# Substitutions in a nanobody against a GNAT acetyltransferase

The target, a bacterial GNAT-family acetyltransferase: MKNEIIAKTKVIPATLDDYPIVRNMAQLYIYDASRGCGFSLNKQGLYQYRDYKEYFENSDRAAYIVKVENELAGFVLLNKVCAYAESEWNVGEFFILSKFQGQGVGKEVAKKVWQLHPGKWEVPVVPQNRSALVFWRSIISNVTNNQYKEEMKDVERGQDQVQRVIFSFAVL

The starting nanobody: QVQLVESGGGLVQAGGSLRLSCAASGFDLSLAPAYWYRQAPGKEREWVAAISRSGSYTEYADSVKGRFTISRDNAKNTVYLQMNSLKPEDTAVYYCYVRYKKGYWGQGTQVTVSA

Modelled complex:
């Protein structure tokens, strides 16, 4: 039942010992995302991914493991790389394993993370990812009682400018 | 230099209570959430409780919910774990964990619950 799964959903701080687990789940995350973004495999059959290790070593980042009834269910990576100066936190990566999707787990995880880190938040979404836009808009509008901004912005990604829909809001 | 020091562990009979403290030095504990973990002999370290930096939000592992209470006193730069209705399966080394710039662990404090 959805209520039982939500009640058994935990957001657990990831330690350096969890880095290999998060690295492995990242392959699933990138596969899931590739439907909208078209990522390529390397010669070893792996997706090339950003340096996840910095989320365990760098000062302005946080990492969480998601579990449902002690079963690995995803991860969340947070940073402070924000499009707006007043923002304090950015949801960098957000992954829920497919068997737990569509059951309220993602919403519960987002709420728990925001409650652990109250303040000014951003969630950037690739404009072409319509399902992510619907998901984040629904959750953020509900949590903030429609007190949020949703704007298209050009942001830096390495040496390139890319477009993102930026949700910005406050959590008490 | 950042340091976390746990205290308050010991031997207690089942049904008893203990209060653990985690004192921080070298940084302001109010800037970050804090966590308690435990590690029983032969087991992996497991998460026990979390508290937001203000103390307004707490969360617990199912195995301790209703029996343990995490709290903080930011003026004293200290995090606490009140452990009530202790059971032999709560026997473990208890660790304080804070993520501020990087992850910091305390040295741990032994809790032993006799039947």
């Amino acid at each position: 039942m959805k209520n039982e799964i939500i009640a058994k959903t935990k957001v657990i701080p990831a330690t350096l010992d969890d880095y290999p687990i998060v690295r492995n789940m990242a392959q699933l995350y990138i596969y899931d995302a590739s439907r909208g973004c078209g990522f390529s495999l390397n010669k070893q059959g792996l997706y090339q991914y950003r340096d996840y290790k910095e989320y365990f070593e760098n000062s302005d980042r946080a990492a969480y493991i998601v579990k449902v009834e002690n079963e690995l269910a995803g991860f969340v990576l947070l940073n402070k790389v924000c499009a707006y100066a007043e923002s304090e936190w950015n949801v960098g990566e957000f992954f829920i394993l497919s068997k737990f999707q569509g059951q309220g787990v993602g919403k519960e995880v987002a709420k728990k993370v925001w409650q652990l880190h109250p303040g000014k938040w951003e969630v950037p979404v690739v404009p072409q990812n319509r399902s992510a836009l619907v998901f984040w808009r629904s959750i953020i509008s509900n949590v903030t009682n429609n007190q949020y901004k949703e704007e298209m912005k050009d942001v830096e990604r390495g040496q390139d400018q890319v477009q993102r829909v930026i949700f910005s809001f406050a959590v008490l | 230099q950042v340091q976390l020091v746990e205290s308050g562990g010991g031997l207690v009979q089942a049904g008893g209570s203990l209060r653990l403290s985690c004192a921080a030095s070298g940084f302001d504990l109010s800037l970050a959430p804090a966590y308690w973990y435990r590690q029983a002999p032969g087991k992996e370290r497991e998460w026990v409780a979390a508290i937001s930096r203000s103390g307004s939000y707490t969360e617990y592992a199912d195995s301790v919910k209703g029996r343990f209470t995490i709290s903080r006193d930011n003026a004293k730069n200290t995090v606490y774990l009140q452990m009530n209705s202790l059971k032999p399966e709560d026997t473990a080394v208890y660790y304080c964990y804070v993520r501020y710039k990087k992850g910091y662990w305390g040295q741990g404090t032994q809790v032993t619950v006799s039947a």

The site spans three stretches of the target: K10 to T15, Y55 to Y64, and K112 to P118. The binder meets the first largely with framework residues, the second with CDR3, and the third with CDR1 and CDR2. Numbering is sequential along each chain.

All structures and binding effects here are computed predictions, not measurements. Each variant is compared with the parent sequence, the best design up to that point.

## The central tyrosines and CDR3

Does Y35N/S52F/Y97H weaken the interaction between binder and target?

Prediction: Yes, greatly. In the parent, Y35 (CDR1) rests on target P13 and hydrogen-bonds to target Y64, S52 (CDR2) lies against target L116, and Y97 (CDR3) covers target T15. The variant has no reliable pose, and the loss cannot be assigned to one substitution.

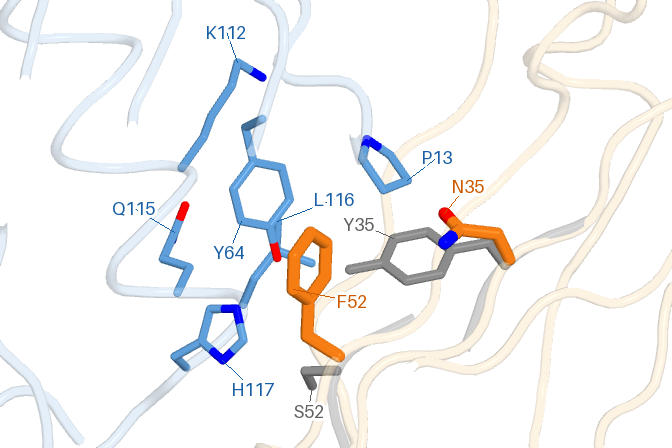
S52F and Y35N overlaid on the parent's pose near target P13, Y64 and L116, with old side chains gray, new ones orange and target residues blue. These views use one predicted model apiece and draw its polar contacts as dashes; some don't hold up in repeat predictions, and the text doesn't count them.

Should K102R go into the affinity-maturation round?

Prediction: Optional; binding seems unaffected. In CDR3, K102 only grazes target E57, and arginine keeps the charge without finding a steady partner. Binder R99 gains a hydrogen bond to the target's F56 backbone, to no evident benefit. The parent stays.

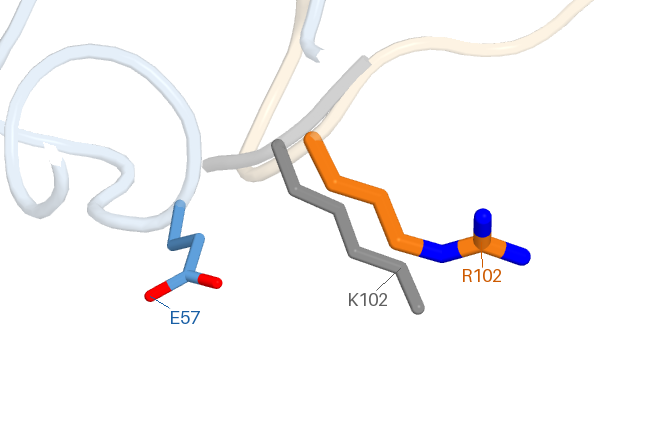
K102R beside target E57.

Relative to the parent sequence, is the R99Q variant a tighter or a looser binder?

Prediction: Tighter. Glutamine keeps this CDR3 position's hydrogen bonds to the backbone of target Y55 and R61, while giving up packing on F56. A neutral amide may satisfy that backbone without the cost of partly burying a charge. R99Q is carried forward.

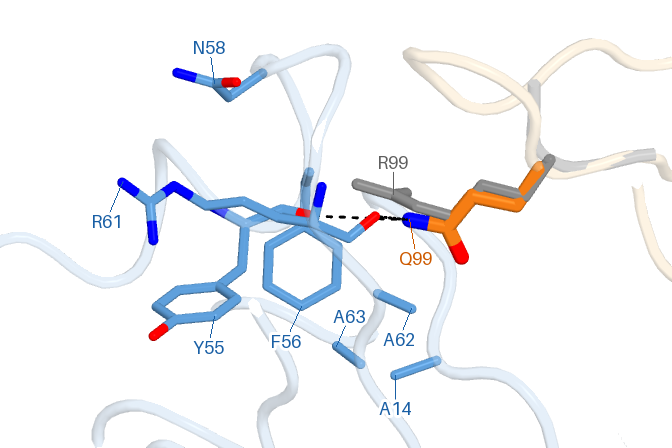
R99Q among target Y55, F56 and R61.

## CDR2 and the neighboring loops

What impact does Y57N have on binding strength?

Prediction: It falls sharply. The CDR2 tyrosine lies across target Q115 and L116, and with asparagine no dependable pose emerges. A short polar side chain probably cannot replace the ring's broad cover of this helix.

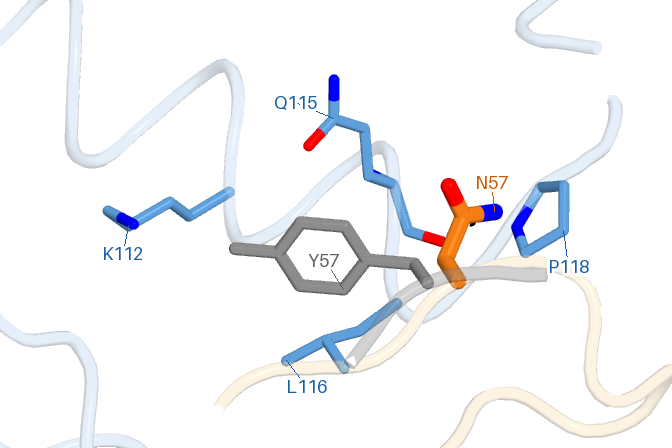
Y57N near target Q115 and L116.

Does A34S/R53E/Q99R weaken the interaction?

Prediction: Yes, it weakens it. Position 34 (CDR1) has no steady target contact either way, and E53 (CDR2) skims target P118, where R53 skims both L116 and P118. R99 packs on target F56 and hydrogen-bonds to the backbone of Y55, F56, N58 and R61. These extra bonds do not rescue the variant, which fits the earlier preference for glutamine, though the other substitutions may contribute.

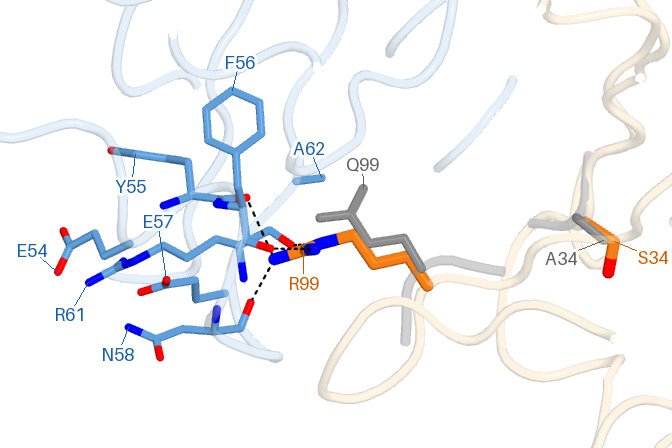
Q99R and A34S, with target Y55, F56, N58 and R61.

Should P33V go into the affinity-maturation round?

Prediction: No; it seems to undermine binding. P33 in CDR1 sits against target H117, whereas valine only brushes L116 and H117. Binder E59 gains packing on target K112, but Q99 loses its bond to the target's R61 backbone. Proline's rigid ring may help position the loop.

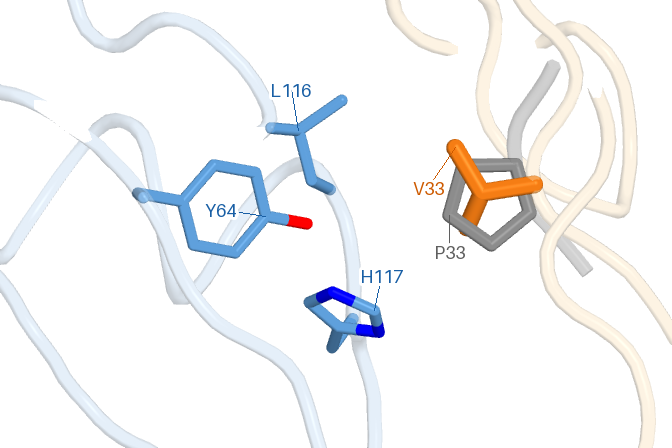
P33V beside target L116 and H117.

Is the S52N variant a tighter or a looser binder than its parent?

Prediction: Tighter. Asparagine preserves serine's packing on target L116 and adds a hydrogen bond to the Q115 backbone. Carbonyls near the end of a helix often lack partners, which may explain why the longer amide suits this spot. S52N joins R99Q in the parent sequence.

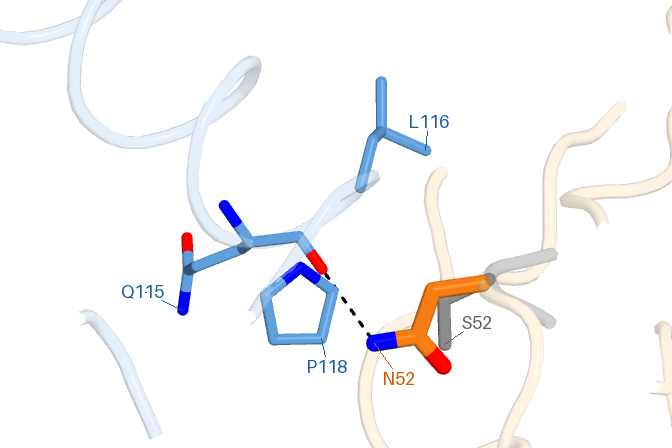
S52N with target Q115, L116 and P118.

## CDR1 and the target's loops

How does Y35Q affect binding strength?

Prediction: It decreases greatly. Tyrosine both packs on target P13 and hydrogen-bonds to Y64, while the glutamine variant cannot be placed with confidence. An amide can form hydrogen bonds, but presumably lacks the ring's reach and flat face.

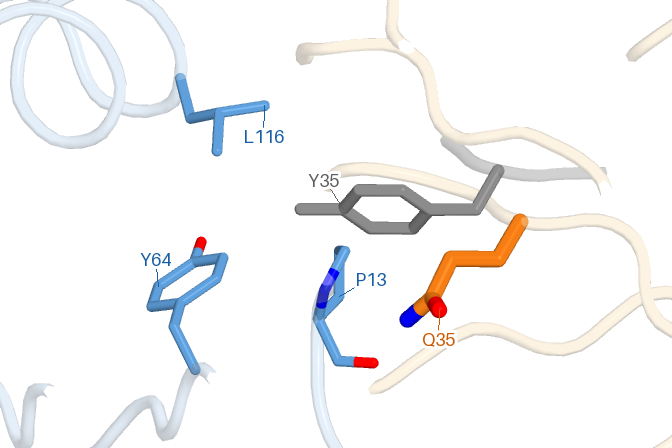
Y35Q near target P13 and Y64.

Does P33V/R53K/K102R weaken the interaction?

Prediction: Yes, the variant binds less well. Positions 53 and 102 have no steady target contact before or after, while V33 again trades packing on target H117 for glancing contacts. P33V is the likeliest cause, given its result alone.

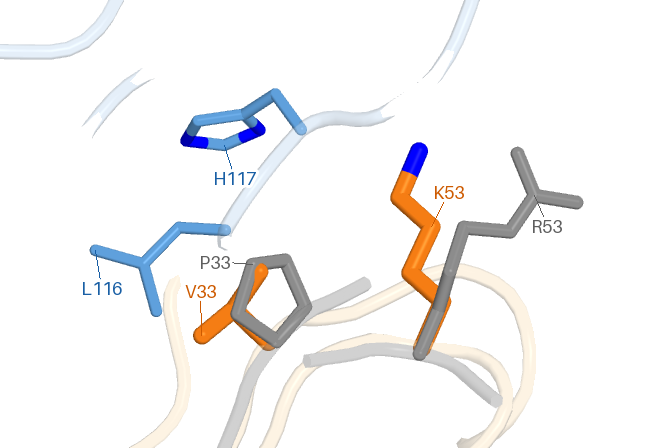
P33V and R53K, with target L116 and H117.

Should P33V/Q99K/K102R go into the affinity-maturation round?

Prediction: No; binding seems to suffer. Position 33 shifts its packing from target H117 to L116, and R102 only grazes target E57. K99 bonds to the backbone of target Y55 as well as R61 and packs on F56. Binder E59 gains packing on target K112 but loses its salt bridge to K10. With P33V present, lysine's own effect is unclear.

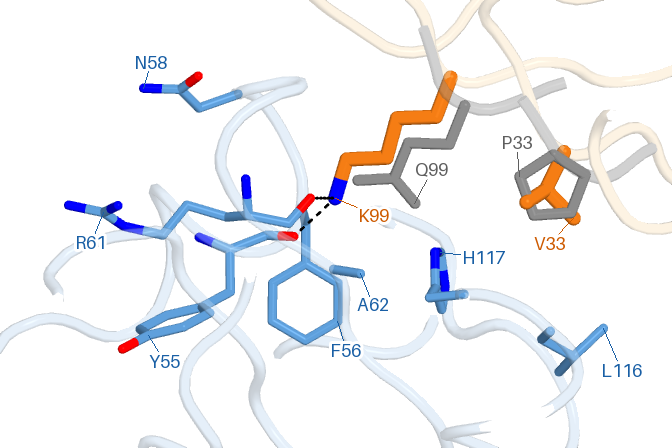
Q99K and P33V, with target Y55, F56, R61, L116 and H117.

Relative to the parent sequence, is A34M/S54Y/K102R a tighter or a looser binder?

Prediction: Tighter. In CDR2, S54 has no steady partner, but Y54 packs on target P118. M34, like alanine, makes no lasting target contact, and R102 merely brushes target E57 and S59. The ring against proline is a plausible source of the gain, although no variant isolates it. All three substitutions are carried forward.

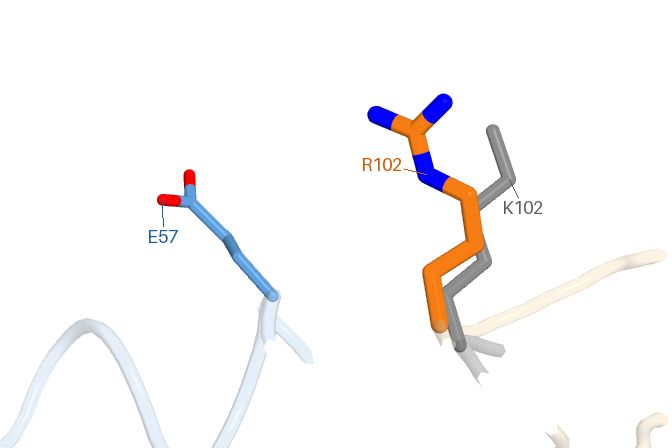
K102R, one of this variant's substitutions, beside target E57.

What does P33V/Q99N/K101R do to binding strength?

Prediction: It lowers it. V33 again packs on target L116 instead of H117. N99, shorter than glutamine, loses the bonds to the target's Y55 and R61 backbone. R101 in CDR3 keeps a backbone hydrogen bond to target S59 but loses lysine's packing there. Binder E59 and Y60 also release target K10, while E59 gains packing on K112. Any of these losses may contribute.

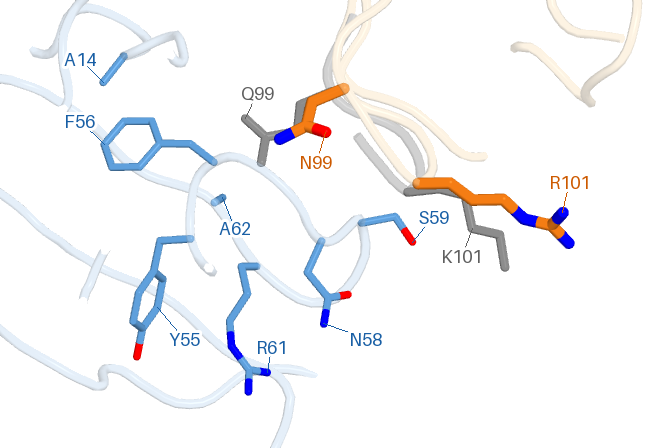
Q99N and K101R, with target Y55, S59 and R61.

## The Q115 helix, P13 and the rim

Does N52L weaken the interaction?

Prediction: Yes, severely. N52 packs on target L116 and bonds to the Q115 backbone; the leucine variant has no reliable pose. Leucine cannot make that bond, and since the smaller serine is tolerated, greater bulk or lost polarity probably matters too.

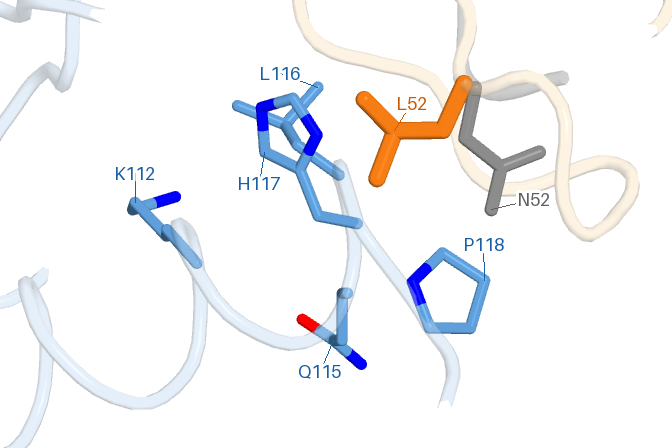
N52L overlaid on the parent's pose near target Q115 and L116.

Should Y35T go into the affinity-maturation round?

Prediction: No; it seems to reduce binding. Threonine still packs on target P13 but loses the hydrogen bond to Y64, presumably for lack of reach. The contacts do not explain why it fares less badly than glutamine.

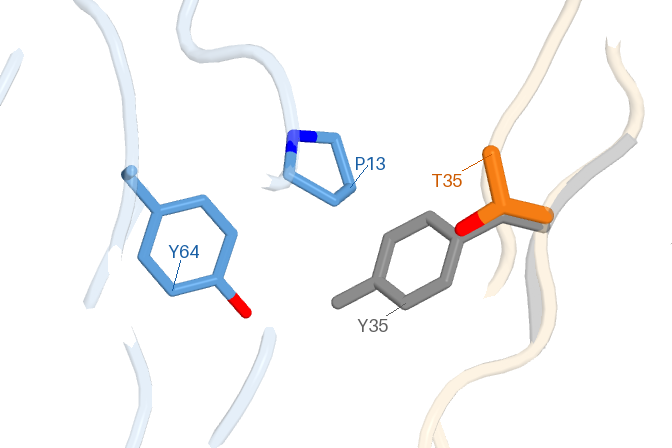
Y35T with target P13 and Y64.

Is the G103Y variant a tighter or a looser binder than its parent?

Prediction: Neither; affinity roughly matches the parent's. G103 in CDR3 scarcely reaches target F56, whereas tyrosine packs on it and bonds to the Y55 backbone. Binder Y97 also gains a bond to the target's A14 backbone. Why these additions bring no benefit is unclear, and glycine stays.

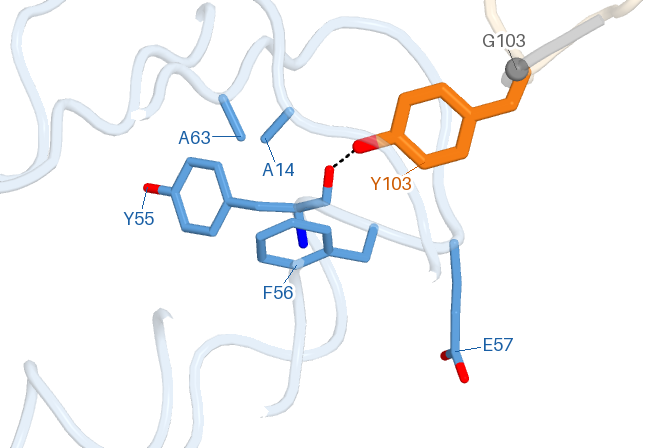
G103Y near target Y55 and F56.

What impact does Y57I/E59L/Q99K have on binding strength?

Prediction: It drops steeply. The variant removes the ring lying on target Q115 and L116, the CDR2 glutamate's salt bridges to target K10 and K112, and the amide bonded to the target's Y55 and R61 backbone. No trustworthy pose remains, and the three effects cannot be separated.

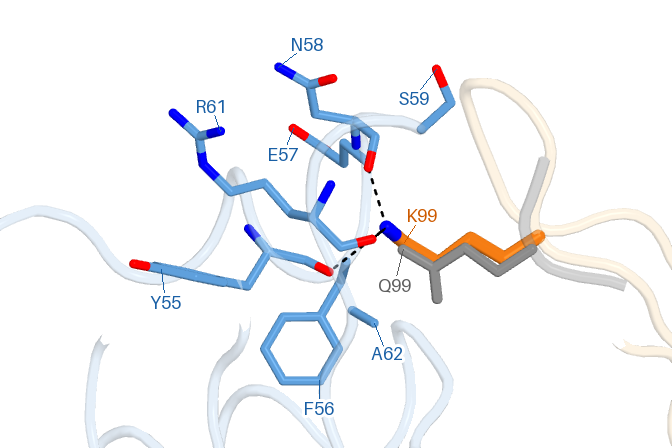
Q99K, one of this variant's substitutions, near target Y55, F56 and R61.

Does Y54F weaken the interaction?

Prediction: No, it is essentially unaffected. Phenylalanine packs on target P118 as tyrosine does, suggesting that the hydroxyl is dispensable. The parent keeps Y54.

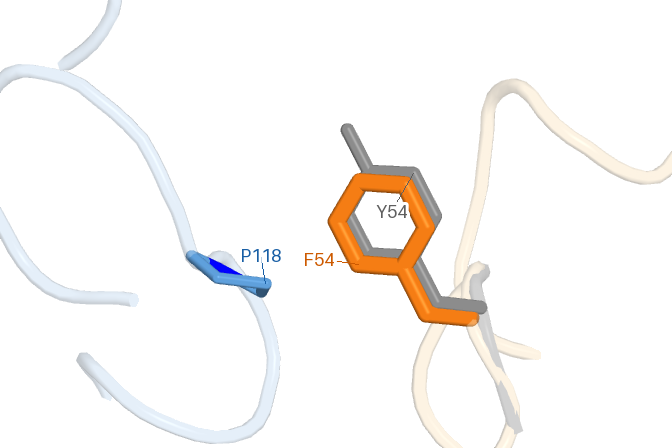
Y54F beside target P118.

Should Y57G go into the affinity-maturation round?

Prediction: No; it seems to undermine binding badly. Without a side chain, position 57 hardly meets target Q115 and L116. Binder E59 and Y60 lose their bonds to target K10, though E59 gains packing on K112. The tyrosine may therefore help seat its neighbors as well.

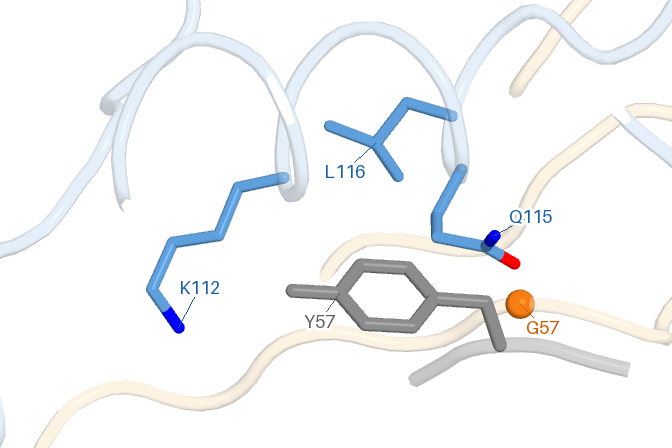
Y57G near target K112, Q115 and L116.

## The whole interface

The best design carries A34M/S52N/S54Y/R99Q/K102R. It has a confidently modelled interface and is predicted to bind far better than the starting nanobody.

Its sequence: QVQLVESGGGLVQAGGSLRLSCAASGFDLSLAPMYWYRQAPGKEREWVAAINRYGSYTEYADSVKGRFTISRDNAKNTVYLQMNSLKPEDTAVYYCYVQYKRGYWGQGTQVTVSA

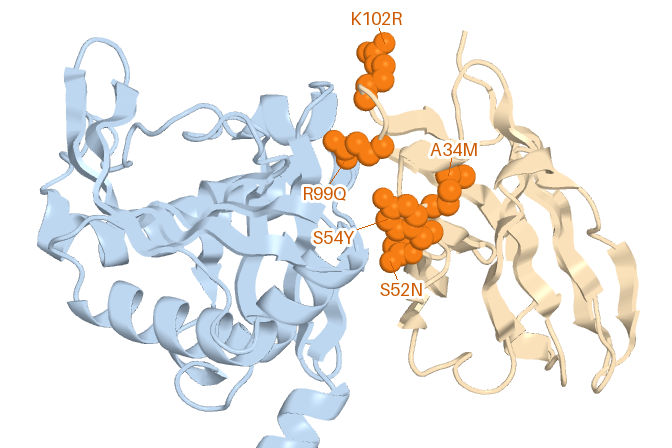
The final complex, with the target pale blue, the binder pale orange and side chains that differ from the start as orange spheres.

The predictions favor tyrosine at binder position 35, spanning target P13 and Y64, and at 57, covering target Q115 and L116. They favor proline at 33 against target H117, and amides that meet the target's backbone: asparagine at 52 for Q115, and glutamine at 99 for Y55 and R61. At 54, tyrosine or phenylalanine serves equally against target P118.

Other modelled contacts are not tested singly. Binder Y37 and W47 cover target P13, Y97 and W105 cover T15, and K101 holds target S59. The acidic binder residues E59 and D62 pair with target K10, and E59 also with K112.

The predictions argue against small or polar replacements for the rings at 35 and 57, leucine at 52, valine at 33 and a return to arginine at 99. Extra contacts alone, as with tyrosine at 103, do not guarantee stronger predicted binding.